The target, a DUF1822 domain-containing protein from Oscillatoriales (possibly a single domain of it): MATFARSGARSGDNEDITPGISRGRTIDLGIQLAGNSVALIVHFTQESENKRNILLQVHPGGGKTYLPPDVELIVFDDTGGVFLEARSRSADNWIQLEFRGEPGERFSVKVALGDASIVEDFVI

The starting nanobody: QVQLVESGGGSAQPGGSLRLSCAVSGSTDSIYGAGWFRQAPGKQRELVARIYSGGSYINYADSVKGRFTISRDNGWNTVYLQSNSLKPEDSAVYYCNVESLGGLPGDVDDYWGQGTQVTVSS

The predicted pose of the binder on its target:
């Protein structure tokens, strides 16, 4: 899947893990925001039987070394409420947010710059 | 506890090619991304190329698009930079970088090689 999902949530389940390897999954997505490119990197790792760690990062894209300032990374819970947020400053290499949840829980991630934004849906 | 050793640097003529390699040793299970950066004398270190473990996005500097290709083996044991159509302005020390998830929540560990010199004659 080289482009973004247009329906359904992206899964945190780790389908490619071989036996004896750490259980985790990384999804990387290229995002265009009003002429700026960034990459959303989503890490799911198993912390315990019923708890997963989610680490979200926004990295520079479009050939840039640094993020433009004022890139927003926002997590919404399953009620649509803002749960976590971060904002880039000048010369940031990336920004990140981290939280935990149970397999099957849903969340949404918004990446925004000014009036441009994209929202992606995920299942833990 | 990841160690990086670059190789493949050297001298080239304009229009030539070099293949840079970054040998990665130690614990690679938590690596999620790797890249190449370069620094010419008197300039800031700049991105050349970066890839991620998800496999769908590659970030190339505009100055190298269409000429350089970043790749890796399946296990993160080697990260490559195929550098074609070299120009004098590509002369720099090239550094391999890998990033891995750390042991603590939210930690990201950042590893750099020693650098390998690329010199393209004018």
């Amino acid at each position: 899947m080289a482009t973004f999902a247009r329906s359904g949530a992206r899964s945190g389940d780790n389908e490619d893990i071989t036996p004896g390897i750490s259980r985790g999954r990384t999804i990387d997505l290229g995002i265009q925001l009003a002429g700026n490119s960034v990459a959303l990197i989503v890490h799911f790792t198993q912390e315990s039987e019923n708890k997963r760690n989610i680490l979200l990062q926004v990295h520079p894209g479009g050939g840039k070394t640094y993020l433009p300032p004022d890139v927003e990374l926002i997590v919404f819970d399953d009620t649509g409420g803002v749960f976590l947020e971060a904002r880039s400053r000048s010369a940031d290499n990336w920004i990140q947010l981290e939280f935990r949840g149970e397999p099957g829980e849903r969340f949404s991630v918004k990446v925004a710059l000014g009036d441009a934004s994209i929202v992606e849906d995920f299942v833990i | 506890q990841v160690q990086l050793v670059e190789s493949g640097g050297g001298s080239a003529q304009p229009g030539g090619s070099l293949r840079l390699s970054c040998a990665v040793s130690g614990s690679t299970d938590s690596i999620y991304g790797a890249g190449w950066f370069r620094q010419a004398p008197g300039k800031q270190r700049e991105l050349v190329a970066r890839i991620y473990s998800g496999g769908s996005y590659i970030n190339y500097a505009d100055s190298v698009k269409g000429r350089f290709t970043i790749s890796r083996d399946n296990g993160w044991n080697t990260v490559y930079l195929q550098s074609n159509s070299l120009k004098p302005e590509d002369s720099a020390v090239y550094y391999c970088n890998v990033e891995s998830l750390g042991g603590l929540p939210g930690d990201v560990d950042d590893y750099w090689g020693q650098g390998t010199q690329v010199t393209v004659s004018s």

The site lay across the target's β-strands, taking in Asp28, Ile41, His43, Gln57 and His59, and extended to the glycine-rich loop from Gly61 to Tyr66 and to Trp94 in another loop. The nanobody's CDR2 reached from target Asp28 to the glycine-rich loop, where framework Leu47 and Tyr60 joined it. CDR1 met target His43 and Gln57, while CDR3 lay against target His43, Trp94, Gln96 and Glu98.

Numbering is sequential along each chain and follows no antibody scheme. All structures and outcomes here were predicted by computation, and none was measured. In each round a script made one edit to the baseline, the best design up to that point.

The first round put Glu99Met into CDR3, and it ranked worse than the start. The glutamate had only grazed target His59 and Trp94, whereas the methionine brushed target Asp28 in a different docking arrangement. Since the whole nanobody had moved, no single contact explained the loss.

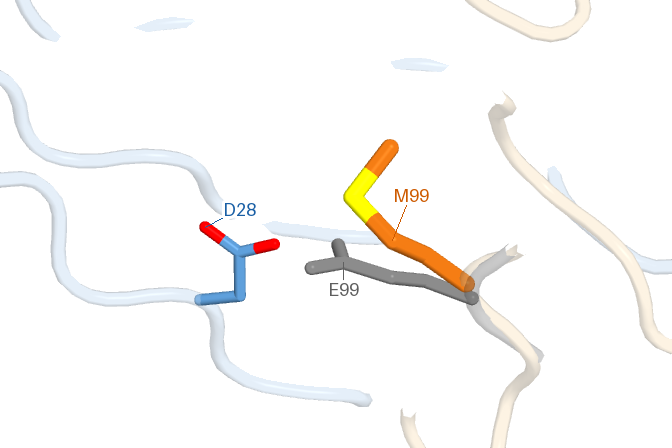
Glu99Met near target Asp28, with the old binder laid onto the new pose, the old side chain gray, the new one orange and the target blue. These views use one predicted model apiece and draw its polar contacts as dashes; the discussion ignores those that don't recur across predictions.

Tyr52His, in CDR2, was far inferior by the score. The tyrosine had rested against target Asp28, Ile41 and His59 and hydrogen-bonded to His59; with histidine, the nanobody could not be placed reliably. The smaller, more polar ring probably could not span those residues.

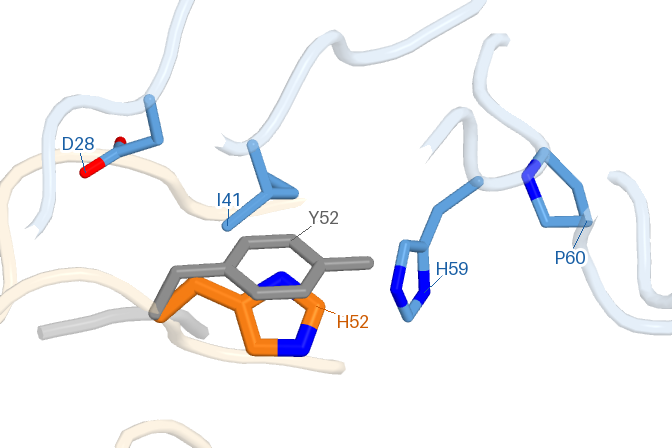
Tyr52His laid onto the baseline pose, with target Asp28, Ile41, His59 and Pro60.

Next door, Ser53Asn ranked far worse. The serine had made only glancing contact with target Thr26 and Asp28, yet its replacement left no trustworthy complex. There may have been too little room for an amide.

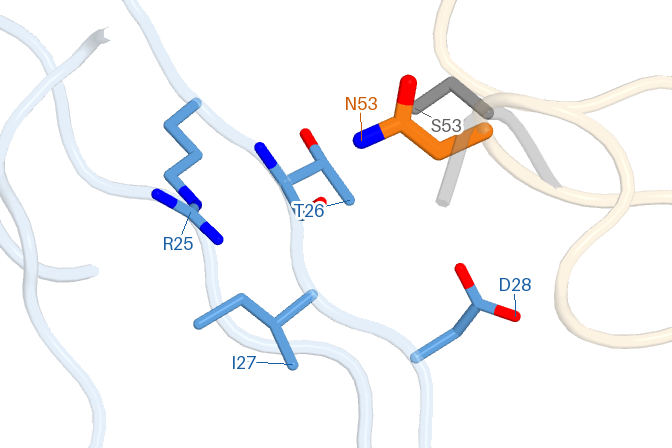
Ser53Asn superposed on the baseline pose, beside target Arg25, Thr26, Ile27 and Asp28.

The CDR1 edit Tyr32Leu ranked better and became the baseline. Leucine kept the packing against target His43 but gave up the tyrosine's packing and hydrogen bond with target Gln57. Meanwhile, binder Ser53 gained a hydrogen bond to target Thr26, suggesting that the smaller side chain let CDR2 settle more favorably.

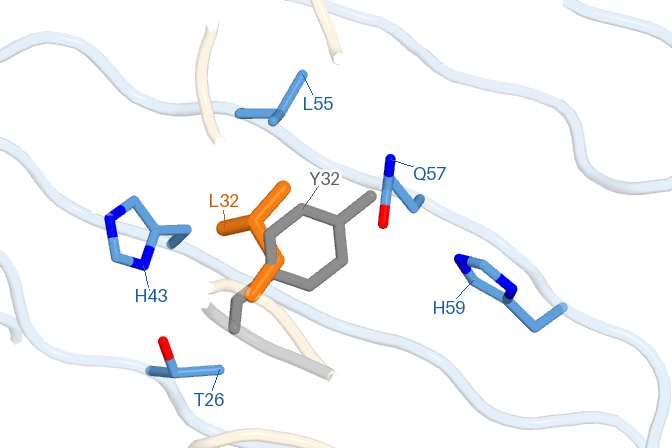
Tyr32Leu among target Thr26, His43, Leu55, Gln57 and His59.

With Tyr57Thr in CDR2, the design ranked far worse. The tyrosine had covered target Gly30, Ala39 and Gly61, bonding to the backbone of target Gly62 and, through its own backbone, to target Asp28. Threonine yielded no dependable placement, perhaps because a surface of such small residues needed a long, broad side chain to cover it.

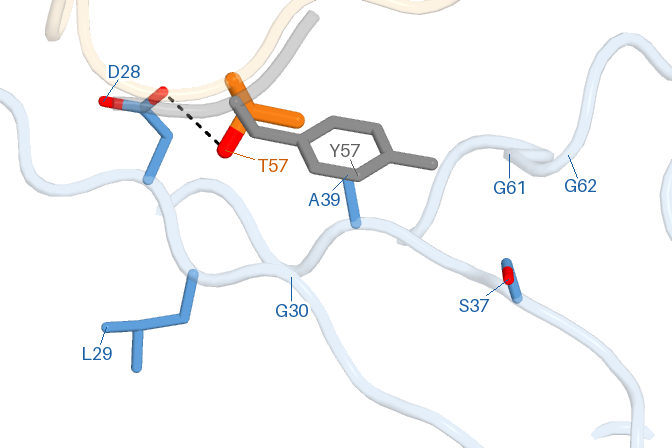
Tyr57Thr with target Asp28, Gly30, Ala39, Gly61 and Gly62.

Gly55Pro, also in CDR2, proved greatly inferior by the score. The glycine backbone had hydrogen-bonded to target Asp28, and with proline the docking became uncertain. Proline lacks an amide hydrogen and restricts backbone angles, either of which could have upset this turn.

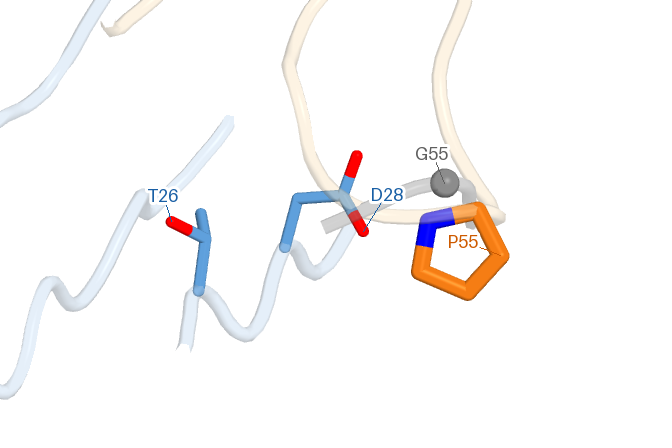
Gly55Pro beside target Thr26 and Asp28.

The following round tried Ser56Asp, which ranked far worse. This CDR2 serine had engaged target Asp28 through both backbone and hydroxyl, while the aspartate scarcely reached it. Repulsion between the carboxylates was a likely cause.

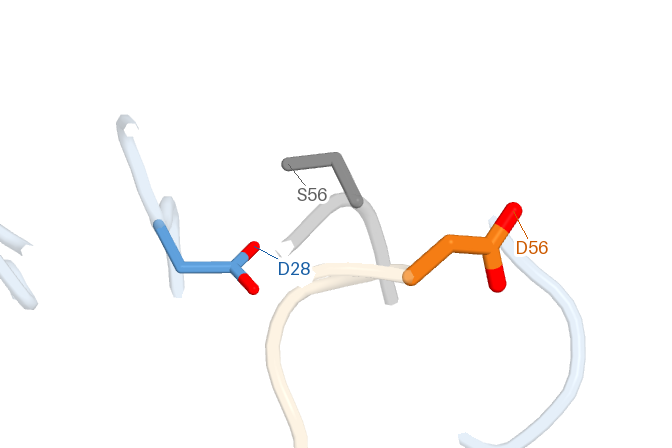
Ser56Asp and target Asp28.

Asp110Glu, in CDR3, was superior by the score and was carried forward with Leu32. Both acids lay against target Trp94. Elsewhere, binder Ser56 lost its side-chain bond to target Asp28, and binder Tyr57 came off target Gly61. The extra methylene may have fitted the indole better, but the contacts did not account for the gain.

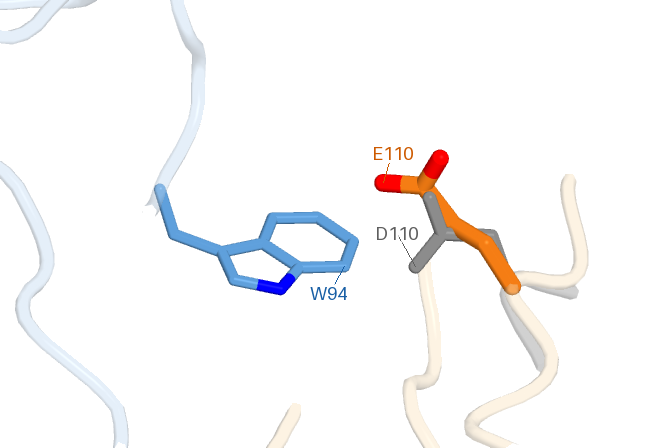
Asp110Glu and target Trp94.

Leu101Asn, in the same loop, ranked far worse. The leucine had lightly touched target His43, Thr45 and Leu55; asparagine held no lasting contact, and binder Tyr52 lost its packing against target Asp28. Even loose nonpolar cover seemed to matter here, or else the leucine helped shape CDR3.

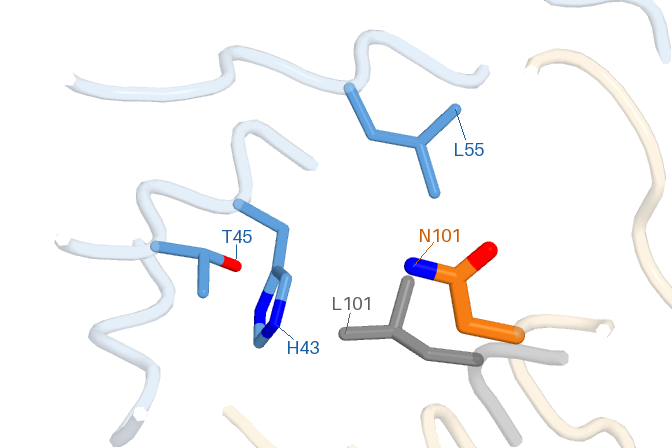
Leu101Asn with target His43, Thr45 and Leu55.

Back in CDR2, Tyr57Leu was far inferior by the score. Leucine retained the backbone bond to target Asp28 and the packing against target Asp28, Gly30 and Ala39, adding target Leu29, but it made no bond to target Gly62. The hydrogen bonds from binder Tyr52 to target His59 and from binder Asn59 to target Lys64 also disappeared. Together with the threonine result, this suggested a need for tyrosine's ring and far-reaching hydroxyl.

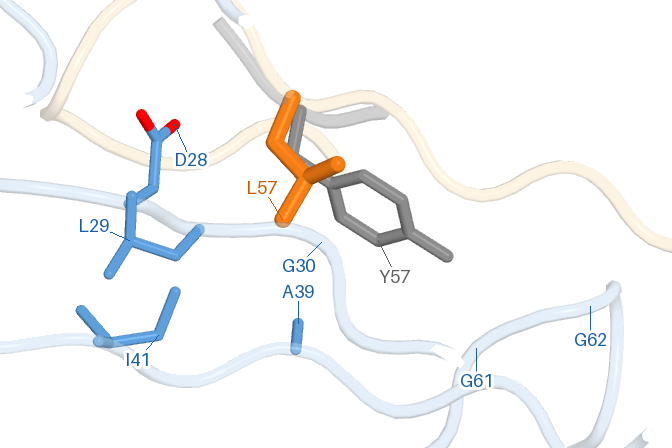
Tyr57Leu with target Asp28, Leu29, Gly30, Ala39, Ile41, Gly61 and Gly62.

Asn59Ser, at the end of CDR2, ranked worse. The asparagine had sat against target Gly61 and bonded to the target backbone at Pro60, Gly62, Gly63 and Lys64; serine reached only Gly63. Binder Leu47, Tyr57 and Tyr60 picked up contacts with that loop, but binder Tyr52 lost its bond to target His59. The longer amide, both donor and acceptor, apparently suited the exposed backbone better.

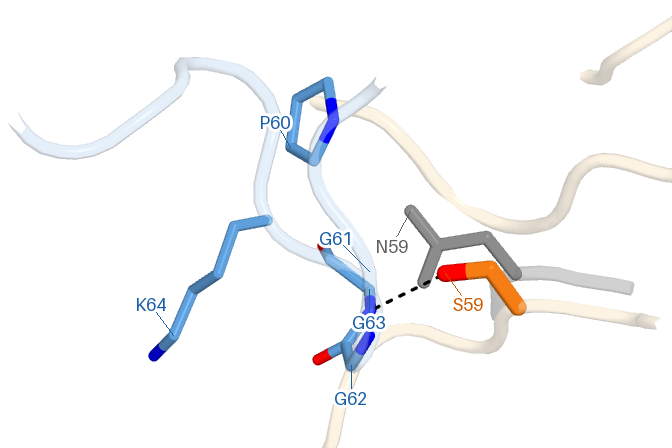
Asn59Ser along target Pro60 to Lys64.

For Arg50Tyr, at the start of CDR2, the ranking was far worse. The arginine had just skimmed target His59, and the tyrosine found no stable partner. The nanobody shifted on the target, and binder Ser56 regained its side-chain bond to target Asp28. Arginine's role may have been indirect, as its contacts explained little.

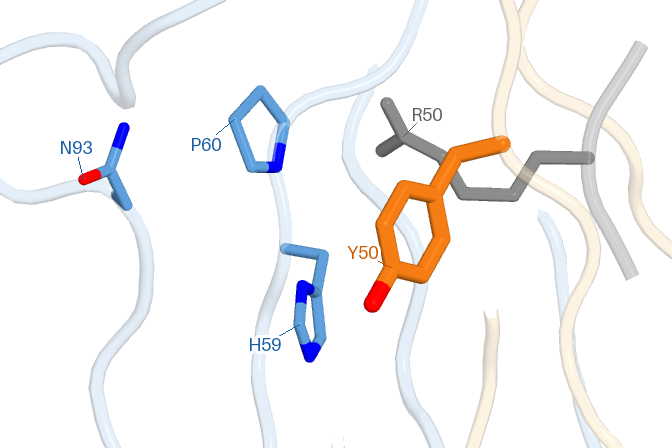
Arg50Tyr near target His59, Pro60 and Asn93.

Gly55Asn came out far inferior by the score. Its backbone bond to target Asp28 survived, and binder Tyr57 and Tyr60 gained contacts with target Gly61 and Gly63, respectively. The contacts therefore offered no explanation, although a turn that favored glycine's backbone freedom would fit both this and the proline result.

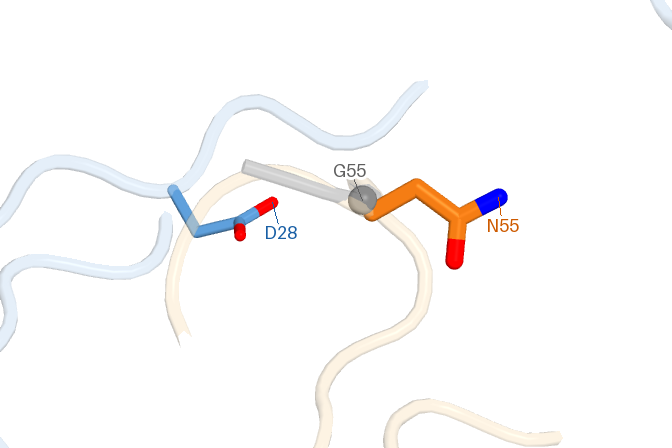
Gly55Asn and target Asp28.

Ser56Gly ranked worse than the baseline. Either residue bonded to target Asp28 through its backbone, and binder Tyr60 gained a backbone bond to target Gly63. With no contact lost, one possibility was that another glycine made the turn too flexible.

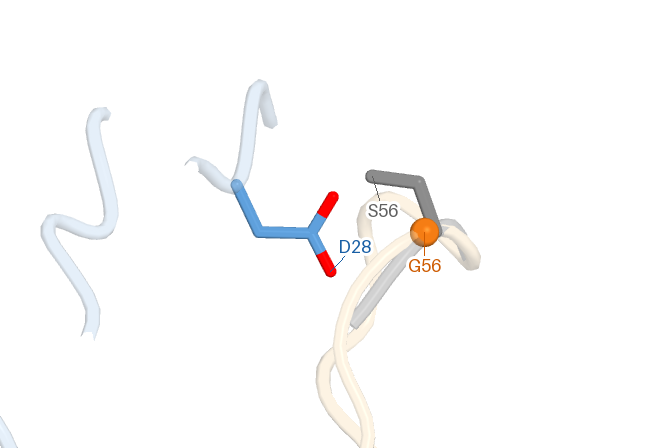
Ser56Gly and target Asp28.

In CDR3, Glu99Leu ranked better and joined Leu32 and Glu110 in the baseline. The glutamate, by then hydrogen-bonded to target Gln57, gave way to a leucine lying against target Trp94. Binder Ser56 and Tyr57 also gained packing against target Asp28 and Gly61, respectively. Methionine had ranked worse here, so hydrophobicity alone seemed insufficient; leucine's branched shape or the intervening edits may have made the difference.

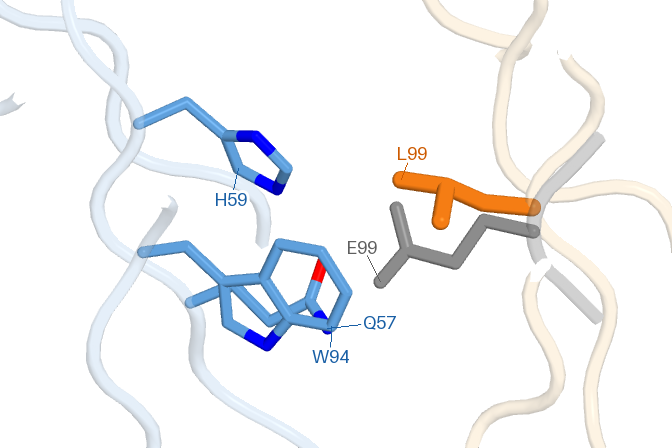
Glu99Leu with target Gln57, His59 and Trp94.

Gly103Ser ranked about level with the baseline and was not kept. Neither residue at this CDR3 position made persistent contact with the target, which probably explained the tolerance.

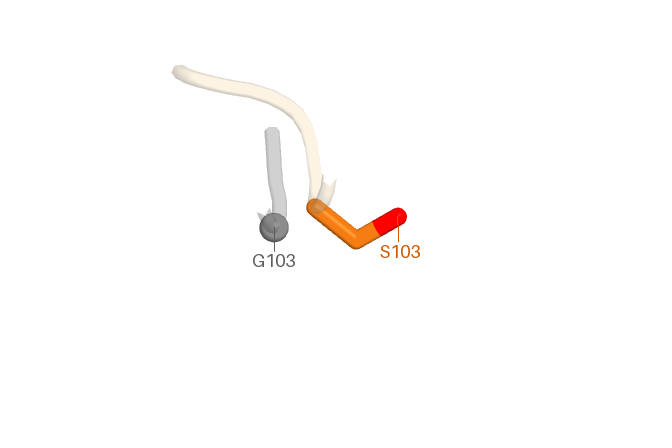
Gly103Ser, with no target residue near enough to draw.

Gly55Asn, repeated on the baseline containing Leu99, was inferior by the score. Asparagine kept the backbone bond to target Asp28 and added a bond to that residue's main chain. However, binder Ser53 lost its bond to target Thr26, and binder Ser56 and Tyr57 lost their packing against target Asp28 and Gly61. The local gain seemed to come at the expense of the surrounding loop.

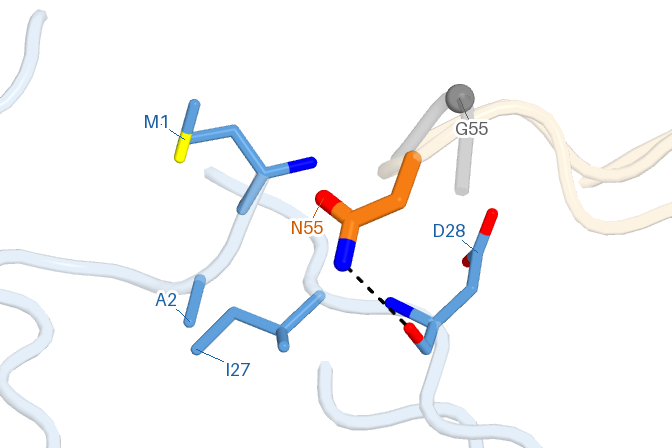
Gly55Asn with target Met1, Ala2, Ile27 and Asp28.

The best design overall carried Tyr32Leu/Glu99Leu/Asp110Glu. It ranked far better than the start, and its interface was predicted with confidence.

Its sequence: QVQLVESGGGSAQPGGSLRLSCAVSGSTDSILGAGWFRQAPGKQRELVARIYSGGSYINYADSVKGRFTISRDNGWNTVYLQSNSLKPEDSAVYYCNVLSLGGLPGDVDEYWGQGTQVTVSS

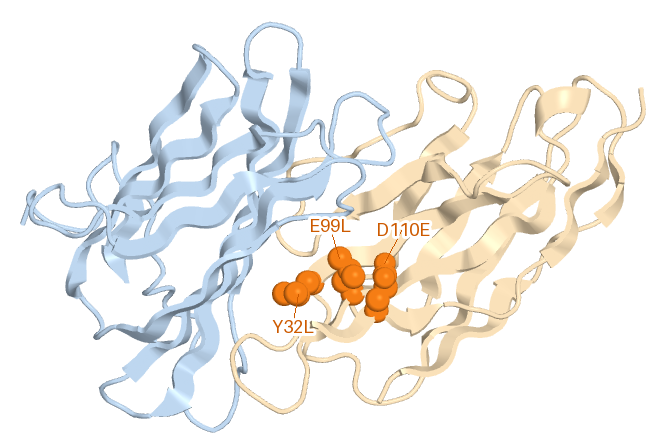
The final complex, with the target pale blue, the binder pale orange and the Tyr32Leu/Glu99Leu/Asp110Glu side chains as orange spheres.

Against this target, the predictions favored an interface carried by the binder's CDR2. That meant a compact Ser53–Gly54–Gly55–Ser56 turn offering backbone hydrogen bonds to target Asp28, with Tyr52 over target Ile41 and His59. Binder Tyr57 supplied a ring to cover small target residues and a hydroxyl to reach the glycine-rich loop, whose backbone was held by the amide of binder Asn59, alongside framework Leu47 and Tyr60. The gains came outside that core: leucine at binder position 32 against target His43, and leucine at 99 and glutamate at 110 joining binder Val108 against target Trp94. Binder Arg50 and Leu101 were best retained despite their modest contacts. The predictions disfavored an acid facing target Asp28, added bulk or altered flexibility in the CDR2 turn, shorter side chains at binder positions 52, 57 and 59, and a polar amide at 101.